Editing a minibinder against a bacterial RNA-binding protein

The binder covered a largely hydrophobic surface of an RNA-binding protein from Pseudomonadota, where strands bearing valines and aromatic residues met helices that mixed leucines and isoleucines with charged side chains.

Target sequence: MSNEENVPTQFGIFYPTGYIVVAFPEKDDACKVQEDLMTGGYEESECKLYEADKIASIAKSHLDDAGPLAKLGASDQYEKKHLEAAKDGCTFLVIHAPNKDDAERVMRVVRRVSFEFAHRYQHLAIRDLK

Starting minibinder, 81 residues: MIFMIIFMMAMAEEMSPDDLRRMLRELERMLREIEEEEERAAREEAEDDDEEDEEERRERRIRKEMLKILISFIRELIRSQ

Folding the sequences together gives this model.
């Protein structure tokens, strides 16, 4: 029988300790992964899709000139990958994955299609997933 | 690290005021924890030759600054609503 159910279904950002960002060259692939995750029980709020234009717009607003974000180091290898993906028009899927088991389940679905990268964000740290 | 904040900003703009306040509390807790870690590391360095990686110290400092930026952004977002 099912578990205790009053766990808040918070968007992954409430738990910056556990989400995955996947960059897809093809929007249709991102949509398919999102659909597959939702068929497997994920809520739409747990696997949000963002267009490159949206991400680039936020980046441009906050990374231009000598703002505080510019001082954090733009030469990080992960930053370069994200920037390149946004400039190339990739579609991003942000997926709530609070623990390792959730992350493994998500990646089994993600690996069904081609993706540029998958980064797991945990305690404001990034891990590359293969 | 910067794009982590950008994705969090993108998500925050779609959140309810209640969700934003919960996020803010969690981020503030994380900042306090990092500040406590820094203080402990400083004491251990003075008392022990157990060498902490220079890169680990830099990453902790960067995370602290990232949290401050995000907290400021979330507070402003809540205030603007």
């Amino acid at each position: 029988m099912s578990n205790e159910e009053n766990v808040p279904t918070q968007f992954g950002i409430f738990y910056p300790t556990g989400y995955i960002v996947v960059a897809f060259p093809e929007k249709d692939d991102a949509c398919k992964v999102q659909e597959d995750l939702m068929t497997g029980g994920y809520e739409e709020s747990e696997c949000k899709l963002y267009e490159a234009d949206k991400i680039a717009s936020i980046a441009k607003s906050h990374l231009d000139d000598a703002g505080p974000l510019a001082k954090l180091g733009a030469s990080d290898q992960y930053e370069k990958k994200h920037l390149e993906a946004a400039k190339d028009g990739c579609t991003f899927l942000v997926i709530h994955a609070p623990n390792k088991d959730d992350a493994e389940r998500v990646m089994r679905v993600v690996r069904r299609v081609s993706f540029e990268f998958a980064h797991r964000y945990q305690h404001l740290a990034i891990r590359d997933l293969k | 690290m910067i794009f982590m904040i950008i994705f969090m900003m993108a998500m925050a703009e779609e959140m309810s005021p209640d969700d934003l306040r919960r996020m803010l509390r969690e981020l503030e807790r994380m900042l306090r924890e990092i500040e406590e870690e820094e203080e402990r590391a400083a004491r251990e360095e003075a008392e022990d030759d157990d060498e902490e990686d220079e890169e680990e110290r830099r990453e902790r400092r960067i995370r602290k600054e990232m949290l401050k930026i995000l907290i400021s952004f979330i507070r402003e977002l809540i205030r603007s609503q």

The binder's first helix made most of the interface. Its F7 lay in a pocket formed by target V21, I55, H82, F92 and V94, while its E13 and E14 formed salt bridges with target K54 and K48. The third helix added contacts around target L69 and L72. All structures and binding outcomes here came from computation, not experiment. Each design was made from the best one so far, called the template, and compared with it.

The first design combined M15R and E26F, and predicted binding was essentially unchanged. Binder M15, in a loop, had rested on target I13, whereas arginine found no stable partner. In the second helix, the new F26 reached target F14 and P16. The pose shifted, and one hydrophobic contact may simply have replaced another.

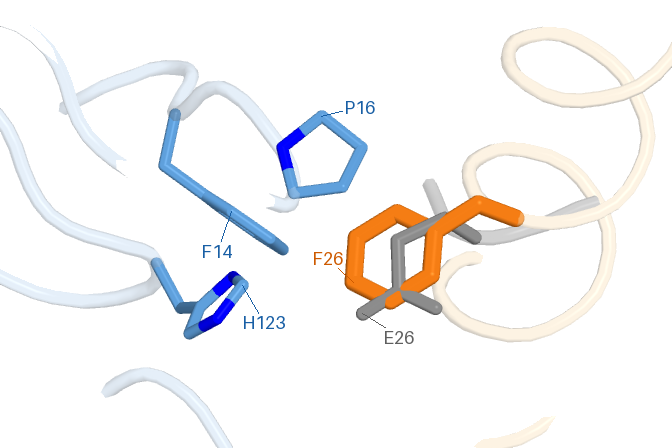
E26F near target F14, P16 and H123, with the old side chain in gray, the new one in orange and target residues in blue. Each close-up shows one of several predicted models, with close polar atoms joined by dashes; the discussion ignores those that don't recur across predictions.

F3S, in the first helix, scored about level with the template. Phenylalanine had lain against target I55, E79, H82 and L83. In a shifted pose, serine hydrogen-bonded to target D76 and Y121 and touched Y78 and E79, suggesting that polar contacts could stand in for a large ring here.

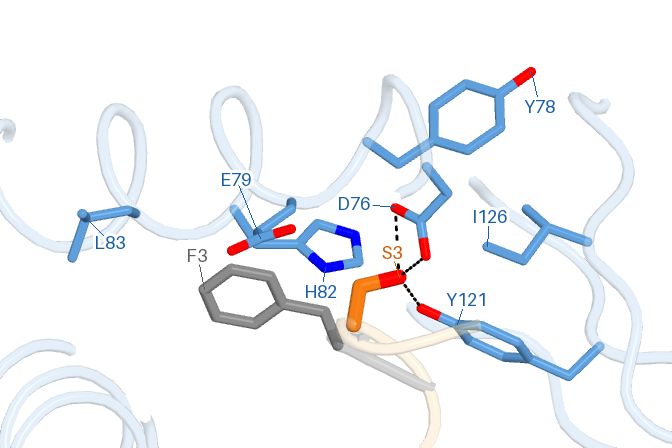
F3S among target D76, Y78, E79, H82, L83 and Y121.

Together, F7S and F73V were predicted to weaken binding. Binder F7 had occupied the pocket, and F73, in the third helix, had leaned on target H62. Smaller side chains plausibly gave up packing, but the design could not be placed reliably, and neither edit could be blamed alone.

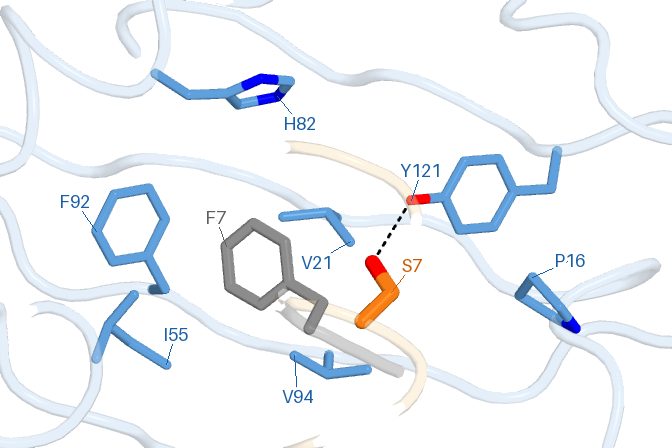
F7S with target V21, I55, H82, F92 and V94.

I6L with F7D left predicted binding about the same. At binder position 6, leucine touched target I55 and I58, where isoleucine had touched I58, A59 and L63. Aspartate gave up the pocket and, as the binder moved, formed a salt bridge with target K48 and a hydrogen bond with Y50. These polar partners may have compensated for the missing ring.

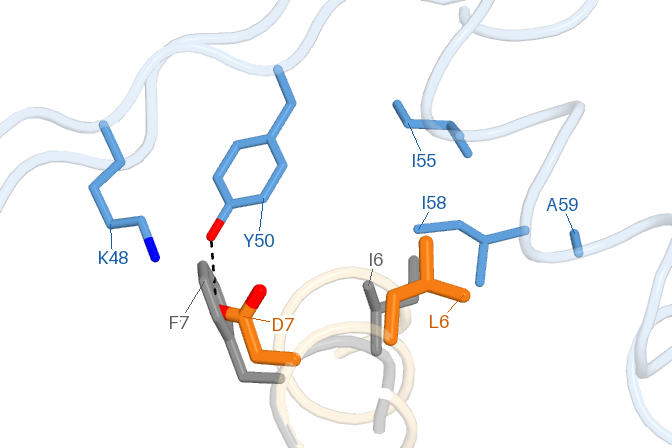
F7D and I6L near target K48, Y50, I55 and I58, with the old binder overlaid on the new pose.

The pairing of M4I and E14D, both in the first helix, was computed to be neutral. Isoleucine kept methionine's contact with target Y121 and added Y19. Aspartate, one carbon shorter than glutamate, lost the salt bridge to target K48, perhaps offsetting that gain. The starting design remained the template.

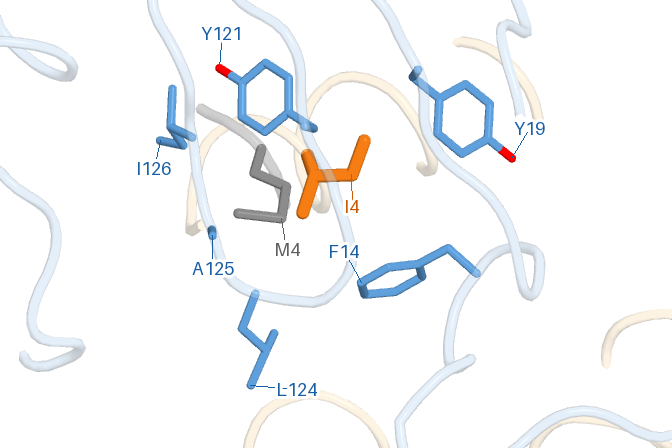
M4I beside target Y19, Y121 and L124.

F7Y was predicted to strengthen binding, and this design became the template. Tyrosine preserved the ring's packing against target V21, I55, H82, F92 and V94 and added a hydrogen bond to H82. As the only edit, it earned the credit, probably because its hydroxyl satisfied a polar group in an otherwise greasy pocket.

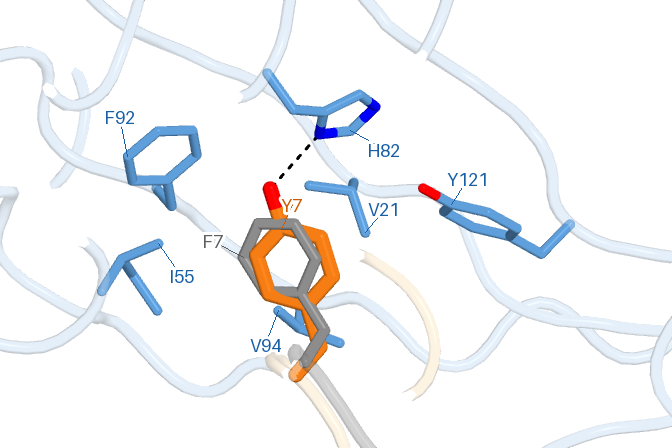
F7Y surrounded by target V21, I55, H82, F92 and V94.

With A46G, predicted binding hardly moved. Neither residue at this position in the second helix made lasting contact with the target, so the interface had little to gain or lose.

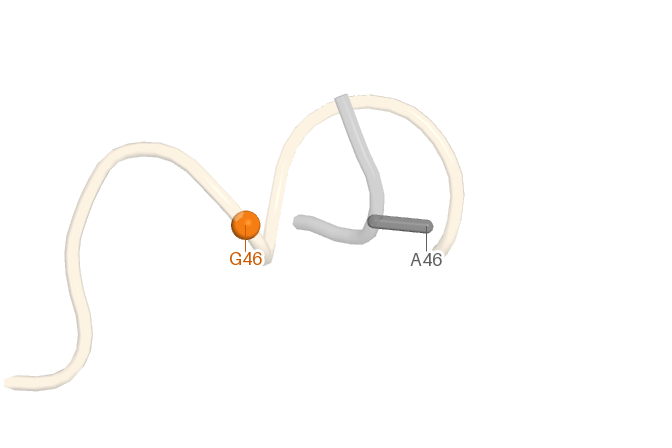
A46G, with the old binder overlaid on the new pose and no target residue near enough to show.

A design carrying F3M, E13V and E14A scored far below the template. It removed the ring that met target I55, H82 and L83, along with the acids that paired with target K54 and K48. Since position 3 had already tolerated serine, the lost salt bridges were the likelier cause, although no dependable pose was available to support this.

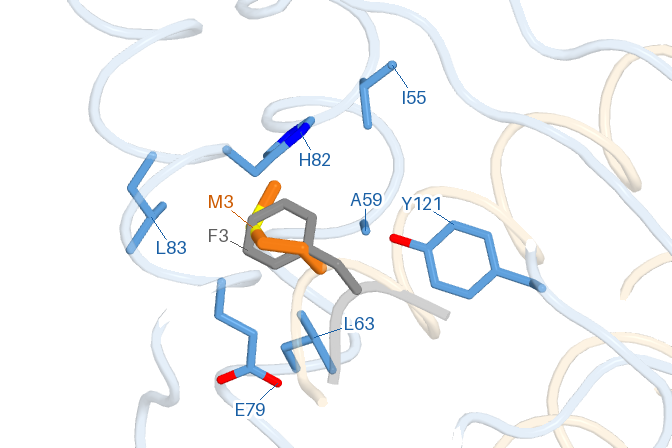
F3M with target I55, E79, H82 and L83.

A10G was computed to be unfavorable. Alanine's methyl group, on the first helix, had sat against target Y50, while glycine only grazed Y50 and I58. Binder I6 also lost touch with target L69. Glycine is a poor helix former, so both lost packing and added flexibility may have mattered.

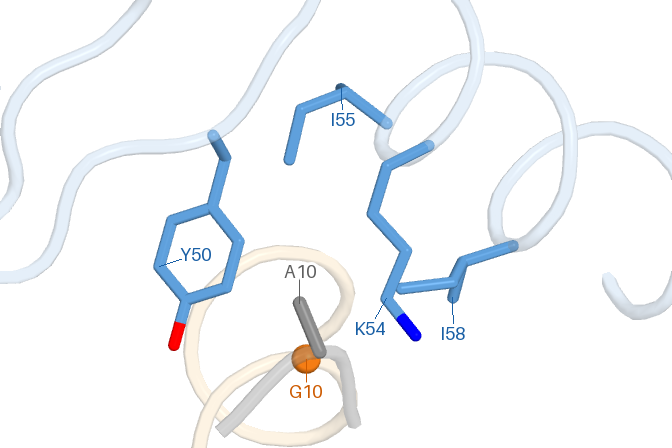
A10G near target Y50, K54, I55 and I58.

M4I and E14D returned alongside M30Q, and predicted binding improved. In a shifted pose, binder I4 added target L124 to the existing Y121 contact, and binder D14 traded the salt bridge with target K48 for a hydrogen bond to Y50. In the second helix, Q30 reached target P16, where methionine had had no regular partner. The earlier neutral result for the pair pointed toward M30Q, but that comparison predated F7Y and so did not isolate it. All three edits entered the template.

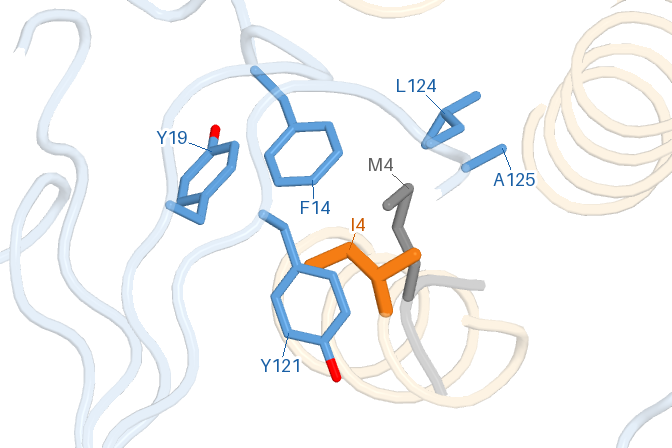
M4I with target F14, Y19, Y121 and L124.

I2A made no appreciable difference to predicted binding. Isoleucine, at the start of the first helix, had nestled against target L69 and A74, which alanine only brushed. That packing appeared dispensable, though the template kept I2.

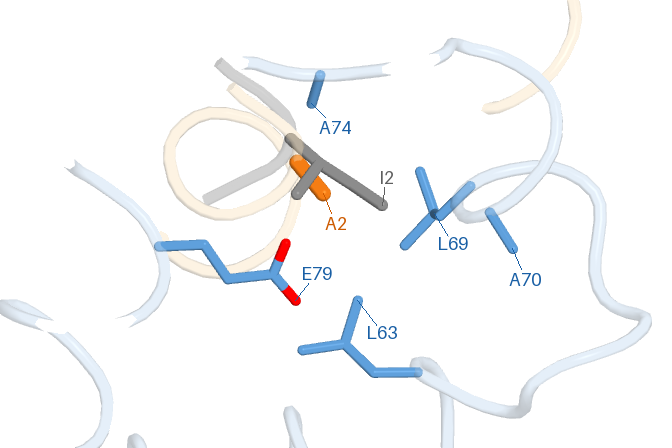
I2A near target L69, A74 and E79.

The design with Y7K, D53N and L67E was expected to be a much weaker binder. It removed the pocket tyrosine and its hydrogen bond to target H82, neutralized a loop aspartate that had paired with target K130, and put an acid on the third helix near target L124. Burying lysine in a hydrophobic pocket would be costly, but with simultaneous edits and no trustworthy pose, that explanation remained an inference.

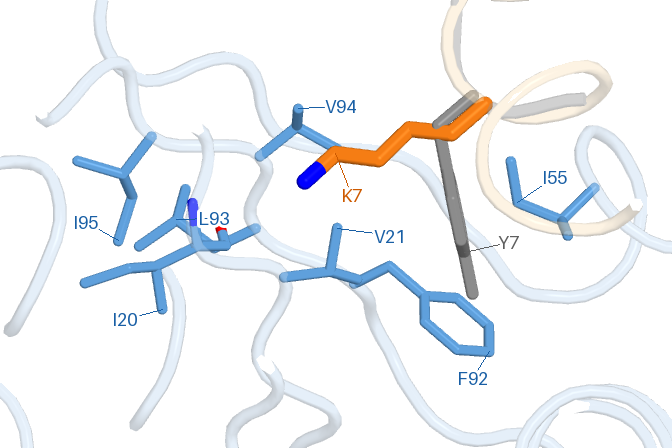
Y7K among target V21, I55, F92 and V94, with the variant overlaid on the earlier pose.

F3E with L27Y scored above the template, and both edits were carried forward. Glutamate gave up the ring's contacts with target I55, A59, L63 and L83, lay along Y78, E79 and H82, and hydrogen-bonded to Y121, despite the like charge of D76 nearby. In the second helix, L27 had touched target P16, whereas tyrosine only skimmed F14 and Y15. The binder also moved, bringing its I6 against target I55 and letting its M1 backbone and R58 hydrogen-bond to target D76 and the L72 backbone, respectively. The gain may have come from this overall resettling.

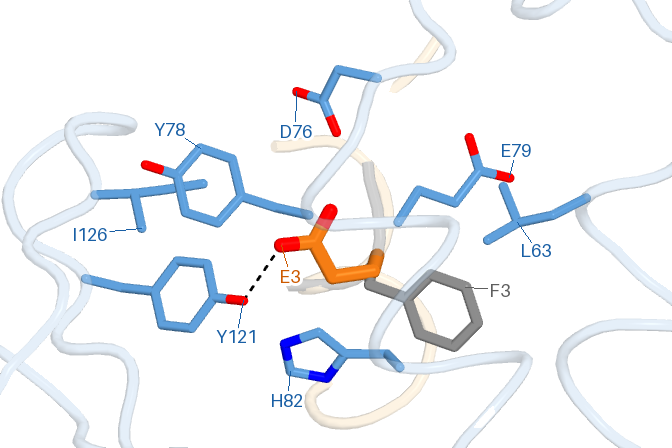
F3E among target D76, Y78, E79, H82 and Y121.

Predicted binding was sharply reduced by E33K, E65V and L67I. Binder E33, in the second helix, had no persistent contact, but in the third helix E65 had lain on target P68 and L69, and L67 on target F14. Valine and isoleucine branch close to the backbone and may have suited that helix poorly. The pose was too uncertain to reveal the cause.

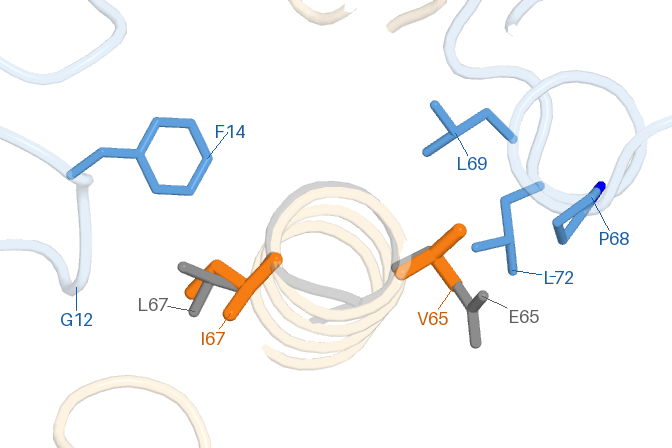
E65V and L67I near target F14, P68, L69 and L72, with the variant overlaid on the earlier pose.

E3Q with R29K was computed to be strongly unfavorable. Position 29, in the second helix, had no stable target contact before or after. Glutamine kept the hydrogen bond to target Y121 but lost Y78, and the pose shifted, undoing the contacts recently gained by binder M1, I6 and R58. This suggested that glutamate helped to seat the binder, although the contacts did not explain why an acid would be preferred beside target D76.

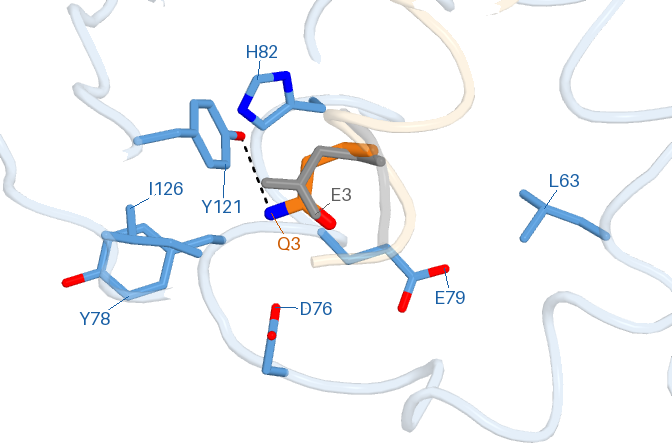
E3Q beside target D76, Y78, E79, H82 and Y121.

E3N, D14E and I69M together were predicted to weaken binding greatly. Asparagine hydrogen-bonded to target H82 and Y121 but, like glutamine, missed Y78. Binder E14 kept the salt bridge to target K48 that D14 made in this template, while losing the hydrogen bond to Y50. In the third helix, methionine met target L69 just as isoleucine had. These modest changes did not account for so large a drop.

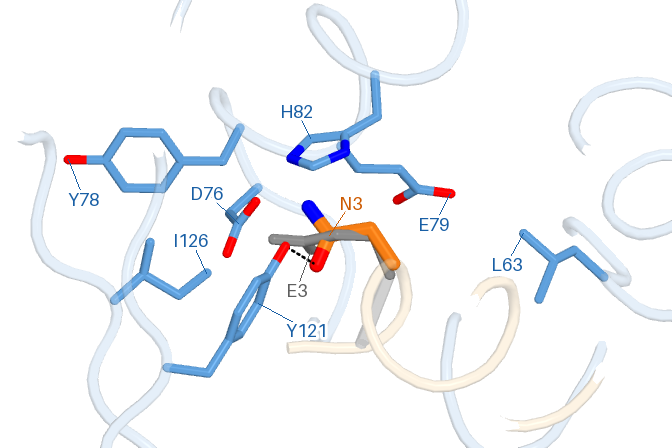
E3N with target D76, Y78, E79, H82 and Y121.

The combination of M1I and E13Y scored far below the template. Binder M1, at the chain's tip, had touched target L124 and hydrogen-bonded through its backbone to D76, while binder E13 had paired with target K54. Tyrosine could not replace that salt bridge, a plausible reason for the loss, but no reliable pose emerged and M1I may have contributed.

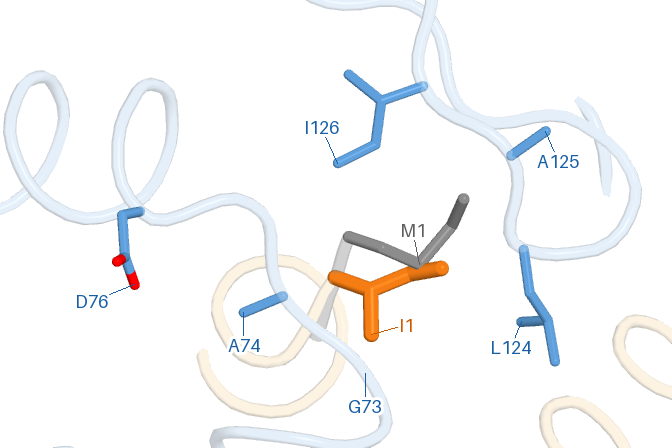
M1I near target A74, D76 and L124.

The best design overall carried F3E, M4I, F7Y, E14D, L27Y and M30Q. It was expected to be a much stronger binder than the starting design, and its interface was modelled with confidence.

Final sequence: MIEIIIYMMAMAEDMSPDDLRRMLREYERQLREIEEEEERAAREEAEDDDEEDEEERRERRIRKEMLKILISFIRELIRSQ

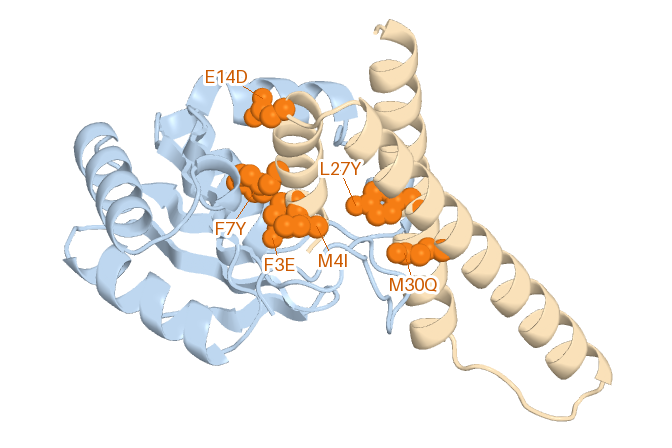
The whole final complex, with the target in pale blue, the binder in pale orange and side chains that differ from the start as orange spheres.

The predictions favored a binder whose first helix carried the interface, with tyrosine at position 7 to fill the hydrophobic pocket and hydrogen-bond to target H82, and alanine rather than glycine at position 10 against target Y50. Those preferences rested on single edits. Combined edits pointed, less directly, to glutamate at position 3 beside target Y78 and Y121, glutamate at 13 for target K54, aspartate at 14 for target K48 and Y50, and glutamine at 30, which in the final model hydrogen-bonded to the backbone of target I13 and F14. Hydrophobic side chains at binder positions 4 and 6, and along the third helix at 66, 67, 69, 70 and 73, supplied much of the remaining packing.

The changes to avoid, according to the predictions, were glycine at 10 and, on the evidence of combined edits, serine or lysine at 7, an amide in place of glutamate at 3, loss of the acid at 13, and valine or isoleucine substitutions on the contacting face of the third helix. A new contact alone was often not enough: the clearest predicted gain came from adding a hydrogen bond while keeping the packing already there.